# Editing a minibinder against an aldo/keto reductase family protein

The target was an aldo/keto reductase family protein from Lachnospiraceae.

Target sequence: MIKGYSNVAMSRLTLGTHLGDVTDTVSKQYRGAIEYALQHGINTIDGAINYRGMLSEKDEGIALRALIESCALRREDFCITSKAGLLFGDITERINPKMYLENILKPQGITEEDFYQYDGLYQTLNPTFFEIALEKSLQNL

Starting binder sequence: GRERLFDRVLRLLANIIRRIARALRSRGRDFEIRRVEVDDGSIWAEVKSRNGDDPVIRIAIEIRDEDDPSRVQVRFYFDTPLR

The two are predicted to dock like this:
């Protein structure tokens, strides 16, 4: 049971971004859906840095910038949420989660020992990991 | 149970906020913690720029399962552009 903390009164319905293929076609569909939804009664996008290999969050950023640049909406008219804690990759750089751990996280002192593994997922409460994830989400959004 | 998990989550929040402040400072911004509240099942903090031009980030750490602390969810709310 999760309640939002935002300056914007959240609509009853939010747009999720975790489903779909990691393709340009699906990315275009997501960007169109985000642009449409935010202009028609939905004011919250629910995402996470790891959705669709990070592509969902990048698609969100592109759509949001297009809306703001076209003056269709102001940034204060909507809320963007993200989540972190699961090991992620970056499909646009062709980095899967295992490669991300080896090439990006280990040089910063974050290893397999920092993660709890269950059901094929890697989850951590390491504060440095959250800093890295947040900085990346700021770049994406 | 709840008090042990609460202490872990509070320390996690403090560490995350310090790391967020460092990350934002590397982007040339100066931030301060404006408010920390404890709500049933969550702890949240507000991070705001001293200049007033920078975005407000709200961080919620939600306890998804009191019997399994590894299932704590960390959610970021971006109320303004964070450019």
């Amino acid at each position: 049971m999760i309640k939002g903390y935002s300056n914007v009164a959240m609509s009853r319905l939010t747009l999720g971004t975790h489903l779909g293929d990691v393709t340009d076609t699906v990315s275009k569909q997501y960007r169109g859906a985000i642009e449409y939804a935010l202009q028609h009664g939905i004011n919250t996008i629910d995402g996470a840095i790891n959705y669709r290999g990070m592509l969902s969050e990048k698609d969100e950023g592109i759509a949001l910038r297009a809306l703001i640049e076209s003056c269709a909406l102001r940034r204060e008219d909507f809320c963007i949420t993200s989540k972190a804690g699961l090991l992620f990759g970056d499909i646009t750089e062709r980095i899967n989660p295992k490669m991300y751990l080896e090439n990006i996280l280990k040089p910063q002192g974050i290893t397999e020992e920092d993660f709890y593994q269950y059901d094929g997922l890697y989850q951590t409460l390491n504060p440095t990991f959250f800093e890295i994830a947040l900085e990346k989400s700021l770049q994406n959004l | 149970g709840r008090e042990r998990l609460f202490d872990r989550v509070l320390r996690l929040l403090a560490n995350i906020i310090r790391r967020i402040a460092r990350a934002l400072r590397s982007r040339g911004r100066d931030f301060e913690i404006r408010r920390v509240e404890v709500d049933d099942g969550s702890i949240w903090a507000e991070v705001k720029s001293r200049n007033g031009d920078d975005p407000v980030i709200r961080i919620a750490i939600e306890i998804r399962d009191e019997d399994d602390p590894s299932r704590v969810q960390v959610r970021f709310y971006f109320d303004t552009p964070l450019r």

All structures and outcomes were computed rather than measured, with each variant judged by how its predicted interface scored.

## Arg58 to Glu, Glu62 to Trp and Phe78 to Trp

This variant scored below the starting design, which remained the reference. Binder Phe78, on strand 4, had paired its backbone with target Ile80 and nestled against Leu134, Leu138 and Leu141. On strand 3, Arg58 had touched target Tyr5, while Glu62 had no steady partner. The variant could not be placed reliably on the target, so its contacts were unknown, but tryptophan may have been too bulky for the leucine cluster.

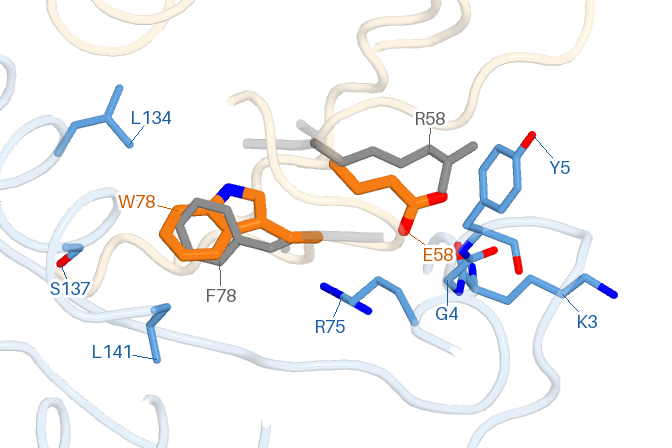
Binder Phe78 to Trp and Arg58 to Glu near target Tyr5, Leu134 and Leu141, with old side chains gray, new ones orange and target residues blue. Dashes in these pictures mark polar contacts in a single prediction; a bond that most other predictions lack is treated as absent in the text.

## Ile20 to Phe, Arg58 to Gly and Arg75 to Gly

These edits also scored below the reference and left the binding position uncertain. Binder Ile20, on helix 1, had rested against target Leu134, while binder Arg75, on strand 4, had formed a salt bridge with target Asp46. Glycines at 58 and 75 removed contacting side chains and may also have loosened the sheet, since glycine is a poor strand former.

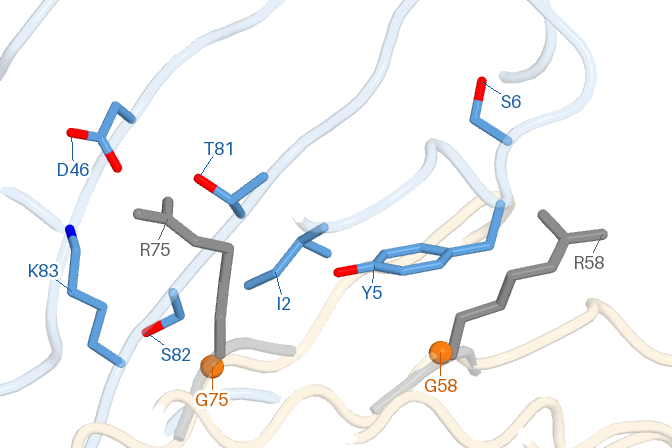
Binder Arg75 to Gly and Arg58 to Gly near target Tyr5, Asp46 and Lys83.

## Leu12 to Met, Asp68 to Glu and Val72 to Ile

The variant scored about level with the reference and was not kept. Binder Leu12, on helix 1, had lain against target Pro127 and Phe130, and Val72, on strand 4, against target Leu125. The binder's loop residue Asp68 had no stable contact. Each edit preserved chemical character, which may explain the tie, although no dependable pose was available to support this.

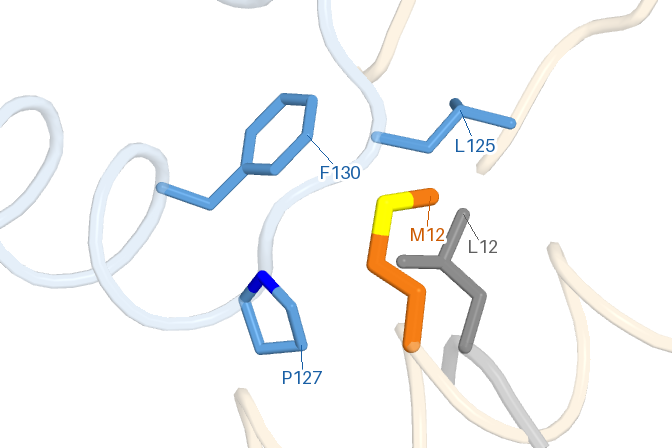
Binder Leu12 to Met beside target Leu125, Pro127 and Phe130.

## Arg19 to Leu, Ser26 to Ala and Arg27 to Glu

This combination scored above the reference and replaced it, carrying all three helix 1 edits forward. Binder Arg19 had leaned on target Glu131, and leucine kept that contact while also reaching Leu134. Positions 26 and 27 made no steady contact before or after, but binder Arg83 gained a salt bridge to target Glu135. Covering the nonpolar Leu134 plausibly helped, as might alanine's preference for helices, though no edit was tested alone.

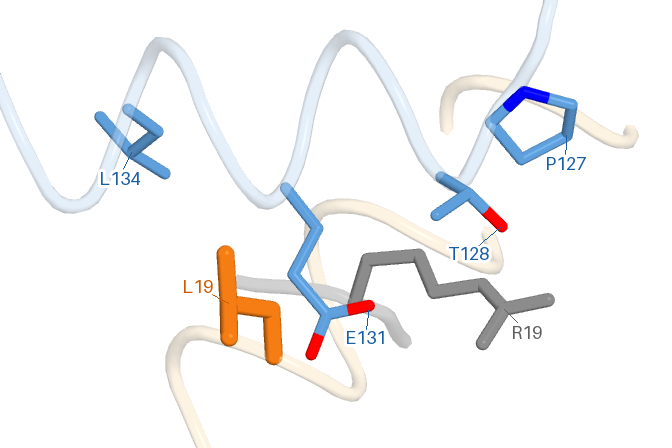
Binder Arg19 to Leu beside target Glu131 and Leu134.

## Leu12 to Arg, Ser70 to Arg and Thr80 to Pro

The result scored below the new reference. The binder shifted, and position 12 exchanged target Pro127 and Phe130 for Leu125. In the binder's loops, position 70 left target Tyr118 to hydrogen-bond with Tyr116, while Pro80, like threonine, only grazed target Arg75. Other helix contacts rearranged, with binder Asn15 losing target Pro127 and binder Leu19 moving onto it. A charge facing the nonpolar patch may have displaced the helix.

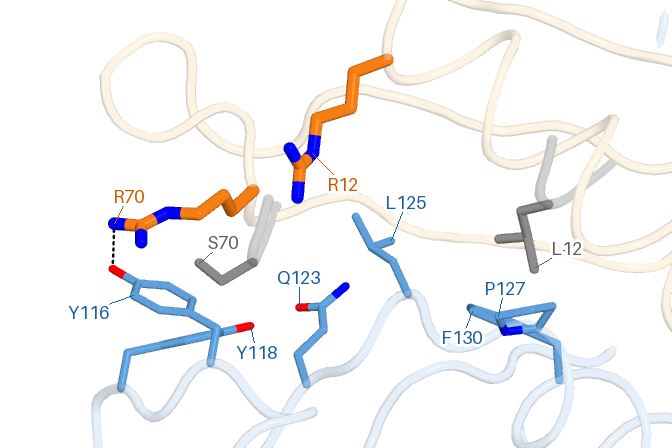
Binder Ser70 to Arg and Leu12 to Arg near target Tyr116, Tyr118, Leu125 and Phe130.

## Ile20 to Leu, Val38 to Arg and Thr80 to Pro

Together these edits scored far below the reference, with no trustworthy pose. Binder Ile20 and Thr80 had only brushed target Leu134 and Arg75, respectively, and Val38, on strand 1, had no regular partner. Such light contacts did not explain the large drop.

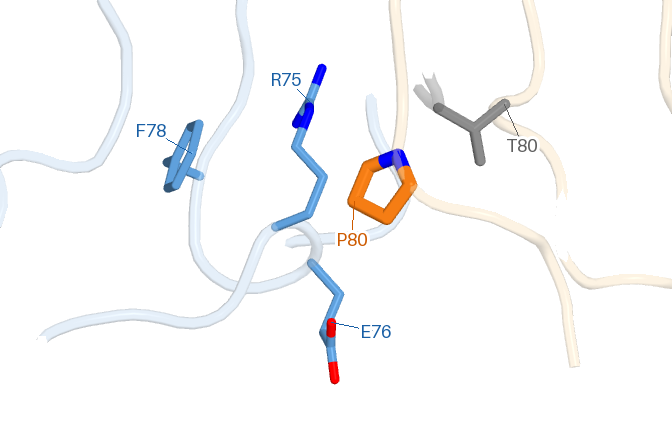
Binder Thr80 to Pro near target Arg75, Glu76 and Phe78, with the variant laid onto the reference's pose.

## Ser70 to Arg, Val72 to Asn and Asp79 to Ile

This variant fell far below the reference, and its placement was unresolved. Binder Ser70 had touched target Tyr118, binder Val72 had covered target Leu125, and the loop residue Asp79 had skimmed target Arg75. Asparagine is polar and favors strands less than valine, so it may have suited both Leu125 and strand 4 poorly.

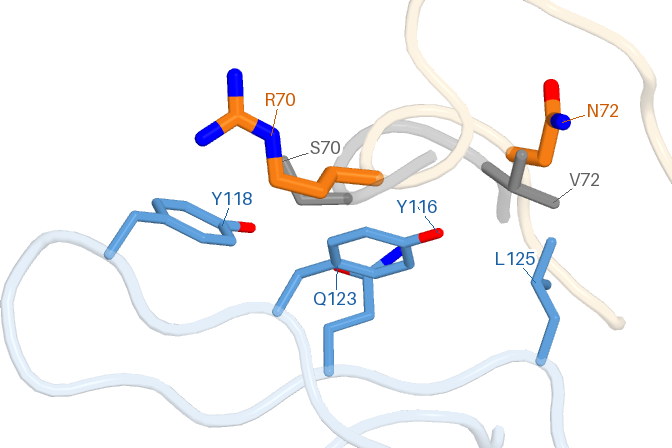
Binder Ser70 to Arg and Val72 to Asn near target Tyr118, Gln123 and Leu125.

## Leu12 to Ile, Asp54 to Tyr and Arg58 to Tyr

The score was again far below the reference. Binder Arg58 had hydrogen-bonded to the backbone of target Gly4, and Asp54, in a loop, had lightly touched target Asn7. The new contacts could not be established. Tyrosine may have lacked arginine's flexible reach, while isoleucine, which branches nearer the backbone than leucine, may have fitted target Pro127 and Phe130 less well.

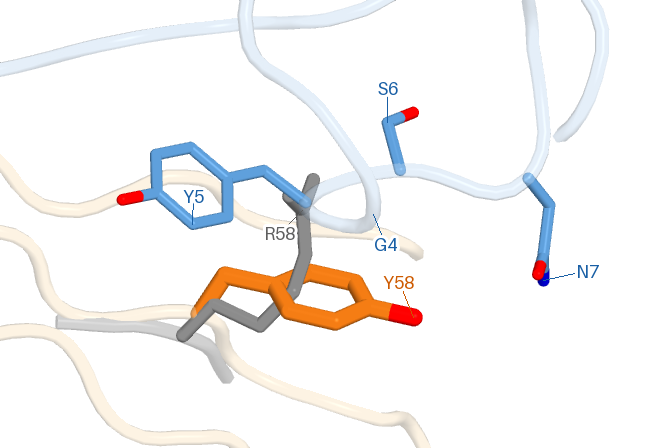
Binder Arg58 to Tyr beside target Gly4, Tyr5, Ser6 and Asn7.

## Leu12 to Arg, Asp39 to Glu and Arg75 to Lys

These edits scored far below the reference and gave no settled pose. Binder Arg75 had bridged to target Asp46 while lying near the like charge of target Lys83, and lysine retained that potential repulsion with a shorter reach. Binder Asp39, on strand 1, had scarcely met target Met1. The loss of nonpolar Leu12 could equally have driven the decline.

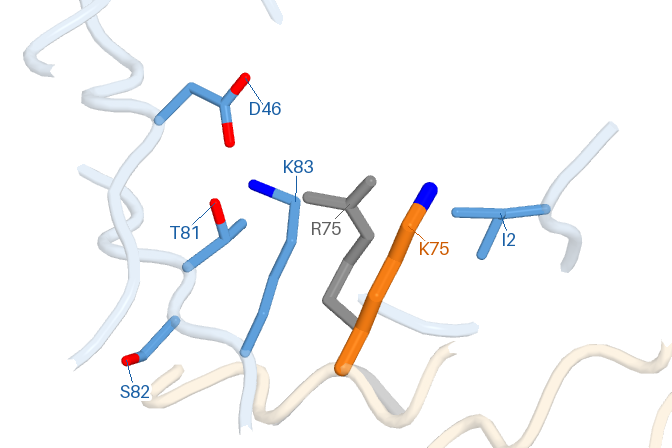
Binder Arg75 to Lys near target Asp46 and Lys83.

## Arg22 to Gln, Pro69 to Phe and Arg83 to Ile

The variant came out far below the reference and could not be positioned with confidence. Binder Arg22, on helix 1, and the terminal Arg83 had formed salt bridges with target Glu131 and Glu135, which neutral replacements could not sustain. Binder Pro69 had sat against target Tyr116. Lost charge pairing or a loop deprived of proline's rigidity may have contributed.

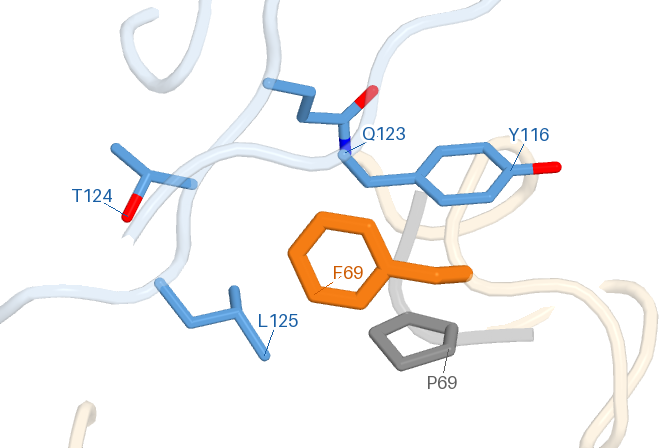
Binder Pro69 to Phe near target Tyr116, Gln123 and Leu125.

## Leu12 to Arg, Val74 to Leu and Phe76 to Trp

This set scored far below the reference. Binder Val74 and Phe76, on strand 4, had paired with the backbones of target Ala84 and Ser82, their side chains meeting Phe130 and Leu134. Without a reliable pose, possible crowding from enlarging both neighbors could not be separated from the effect of a charge at position 12.

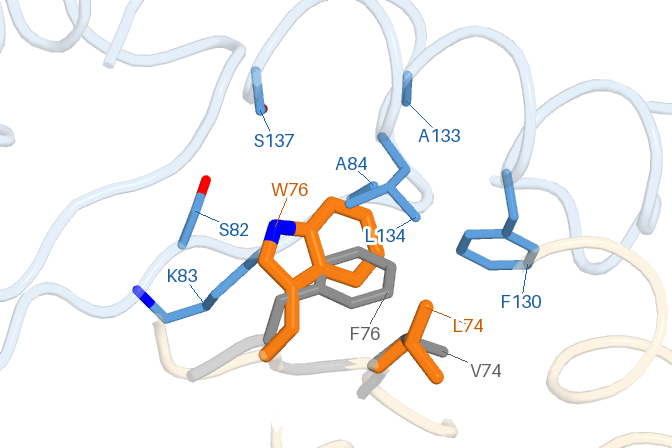
Binder Phe76 to Trp and Val74 to Leu near target Ser82, Ala84, Phe130 and Leu134.

## Leu12 to Arg, Trp44 to Tyr and Tyr77 to Ile

Here too the variant scored far below the reference, with its contacts undetermined. Binder Trp44, on strand 2, had rested on target Lys3, and Tyr77, on strand 4, on target Cys79 and Thr81. Smaller side chains may have covered these surfaces less fully, although the recurring Arg12 confounded that reading.

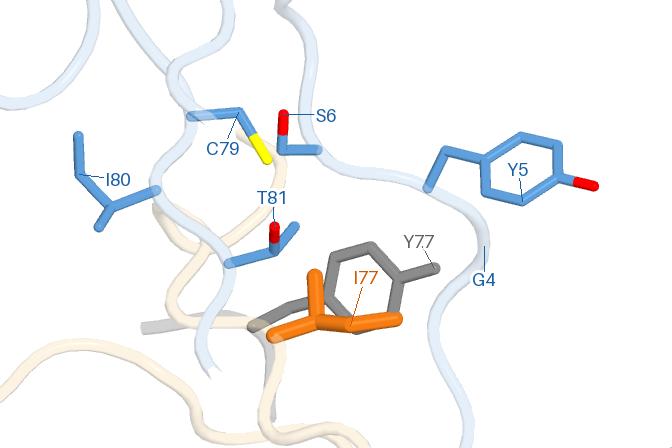
Binder Tyr77 to Ile near target Cys79, Ile80 and Thr81.

## Glu37 to Tyr, Arg75 to Tyr and Phe76 to Trp

This variant scored far above the reference and took its place, with all three edits retained. Binder Trp76 kept the backbone bond to target Ser82 and the contact with Leu134, and added packing against Ser82, Lys83 and Ala84. Binder Tyr75 lay against target Lys83 without arginine's like charge, giving up the bridge to Asp46. On strand 1, Tyr37 also surrendered a salt bridge, to target Lys3, which it now only grazed.

Elsewhere, binder Leu12 reached target Leu125, and binder Val72 and Gln73 gained hydrogen bonds to target Gln123 and Ala84. Fuller packing and relief of repulsion probably outweighed the lost bridges, though the credit could not be divided. Trp76 had also appeared in a much poorer variant, a reminder that an edit cannot be judged apart from its companions.

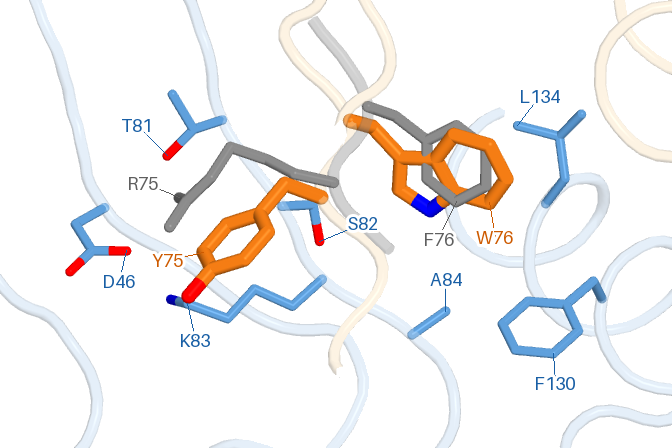
Binder Phe76 to Trp and Arg75 to Tyr near target Asp46, Ser82, Lys83 and Leu134.

## Leu12 to Arg, Tyr77 to Ile and Leu82 to Pro

These edits scored far below the updated reference and yielded no credible pose. Binder Leu12 had spanned target Leu125, Pro127 and Phe130, binder Tyr77 had covered target Cys79 and Thr81, and Leu82, in the binder's tail, had met target Leu138. Packing may therefore have suffered at any of these sites.

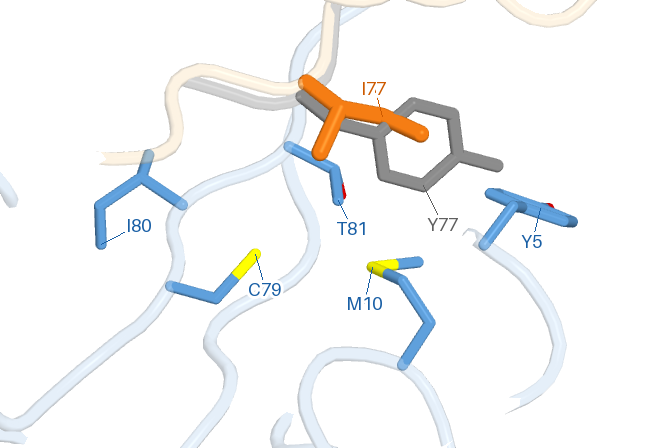
Binder Tyr77 to Ile beside target Tyr5, Cys79 and Thr81.

## Ala26 to Arg, Gln73 to Gly and Trp76 to Phe

The score dropped far below the reference. Binder Arg26 made a new salt bridge with target Glu135, but Gly73 lost glutamine's contacts with target Lys83 and Ala84. Binder Phe76 held target Ser82 and Leu134 while no longer packing against Lys83 or Ala84, and helix 1 lost contacts at Leu12 and Ile16. The added charge pair apparently could not offset the thinner packing.

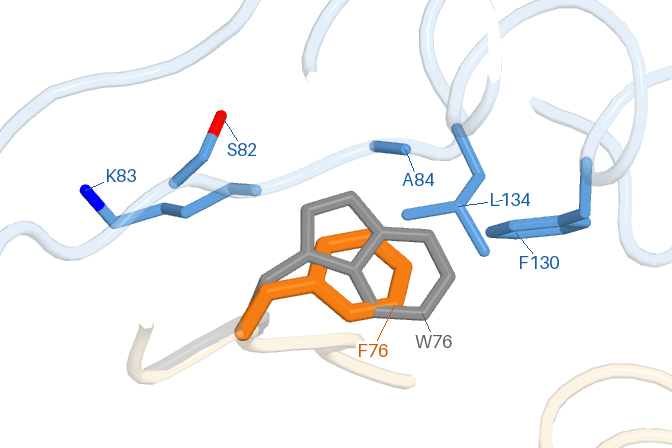
Binder Trp76 to Phe near target Ser82, Lys83, Ala84 and Leu134.

## Ala60 to Ile, Val72 to Asn and Thr80 to Pro

This variant scored far below the reference, and its position was indeterminate. Binder Val72 had touched target Leu125 and hydrogen-bonded through its backbone to Gln123. Binder Ala60, on strand 3, had no steady contact, and Thr80 had only brushed target Arg75. A polar residue facing Leu125 was again a plausible cause, although proline could also have distorted the end of strand 4.

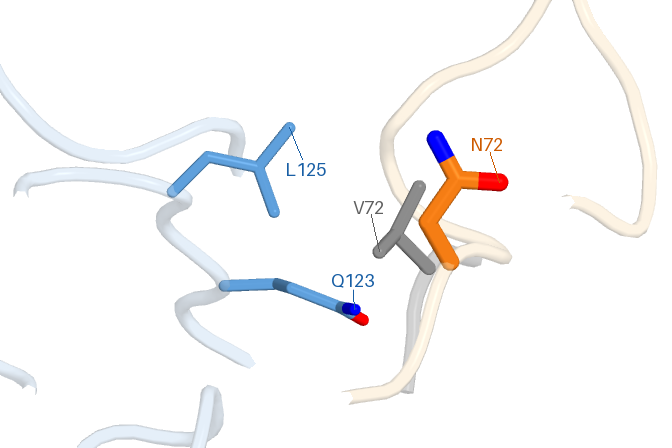
Binder Val72 to Asn beside target Gln123 and Leu125.

## The final design and what the target favors

The best design scored far above the start. It combined Arg19 to Leu, Ser26 to Ala, Arg27 to Glu, Glu37 to Tyr, Arg75 to Tyr and Phe76 to Trp, and its interface was predicted with confidence.

Final binder sequence: GRERLFDRVLRLLANIIRLIARALRAEGRDFEIRRVYVDDGSIWAEVKSRNGDDPVIRIAIEIRDEDDPSRVQVYWYFDTPLR

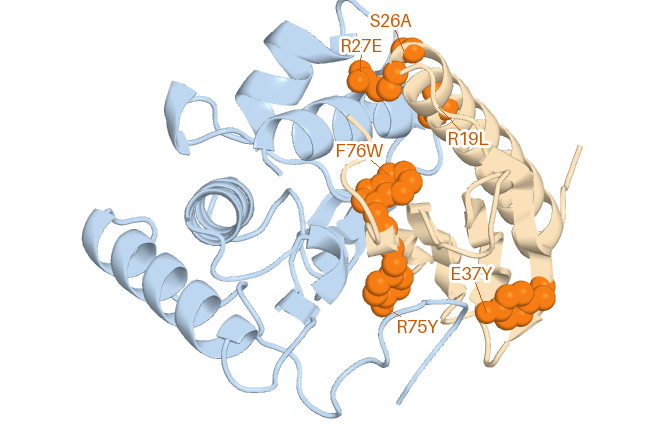
The final complex, with the target pale blue, the binder pale orange and side chains that differ from the start as orange spheres.

The predictions favored a binder strand whose backbone at 74, 76 and 78 paired with target Ala84, Ser82 and Ile80. Its preferred side chains were valines at 72 and 74, a hydrogen-bonding glutamine at 73, an uncharged tyrosine at 75 beside target Lys83, and the aromatics Trp76, Tyr77 and Phe78. On the binder's helix, nonpolar Leu12 and Ile16 covered the patch around target Phe130, with Leu19 against target Glu131. At the edges, binder Arg22 and Arg83 paired with target Glu131 and Glu135, while binder Trp44 and Arg58 held the target's amino-terminal loop.

The predictions disfavored variants carrying arginine at binder position 12, asparagine at 72, isoleucine at 77, proline at 80, glycine in the contacting strands or any tested replacement of Arg58. Because edits always came in groups, these preferences describe combinations more securely than single residues.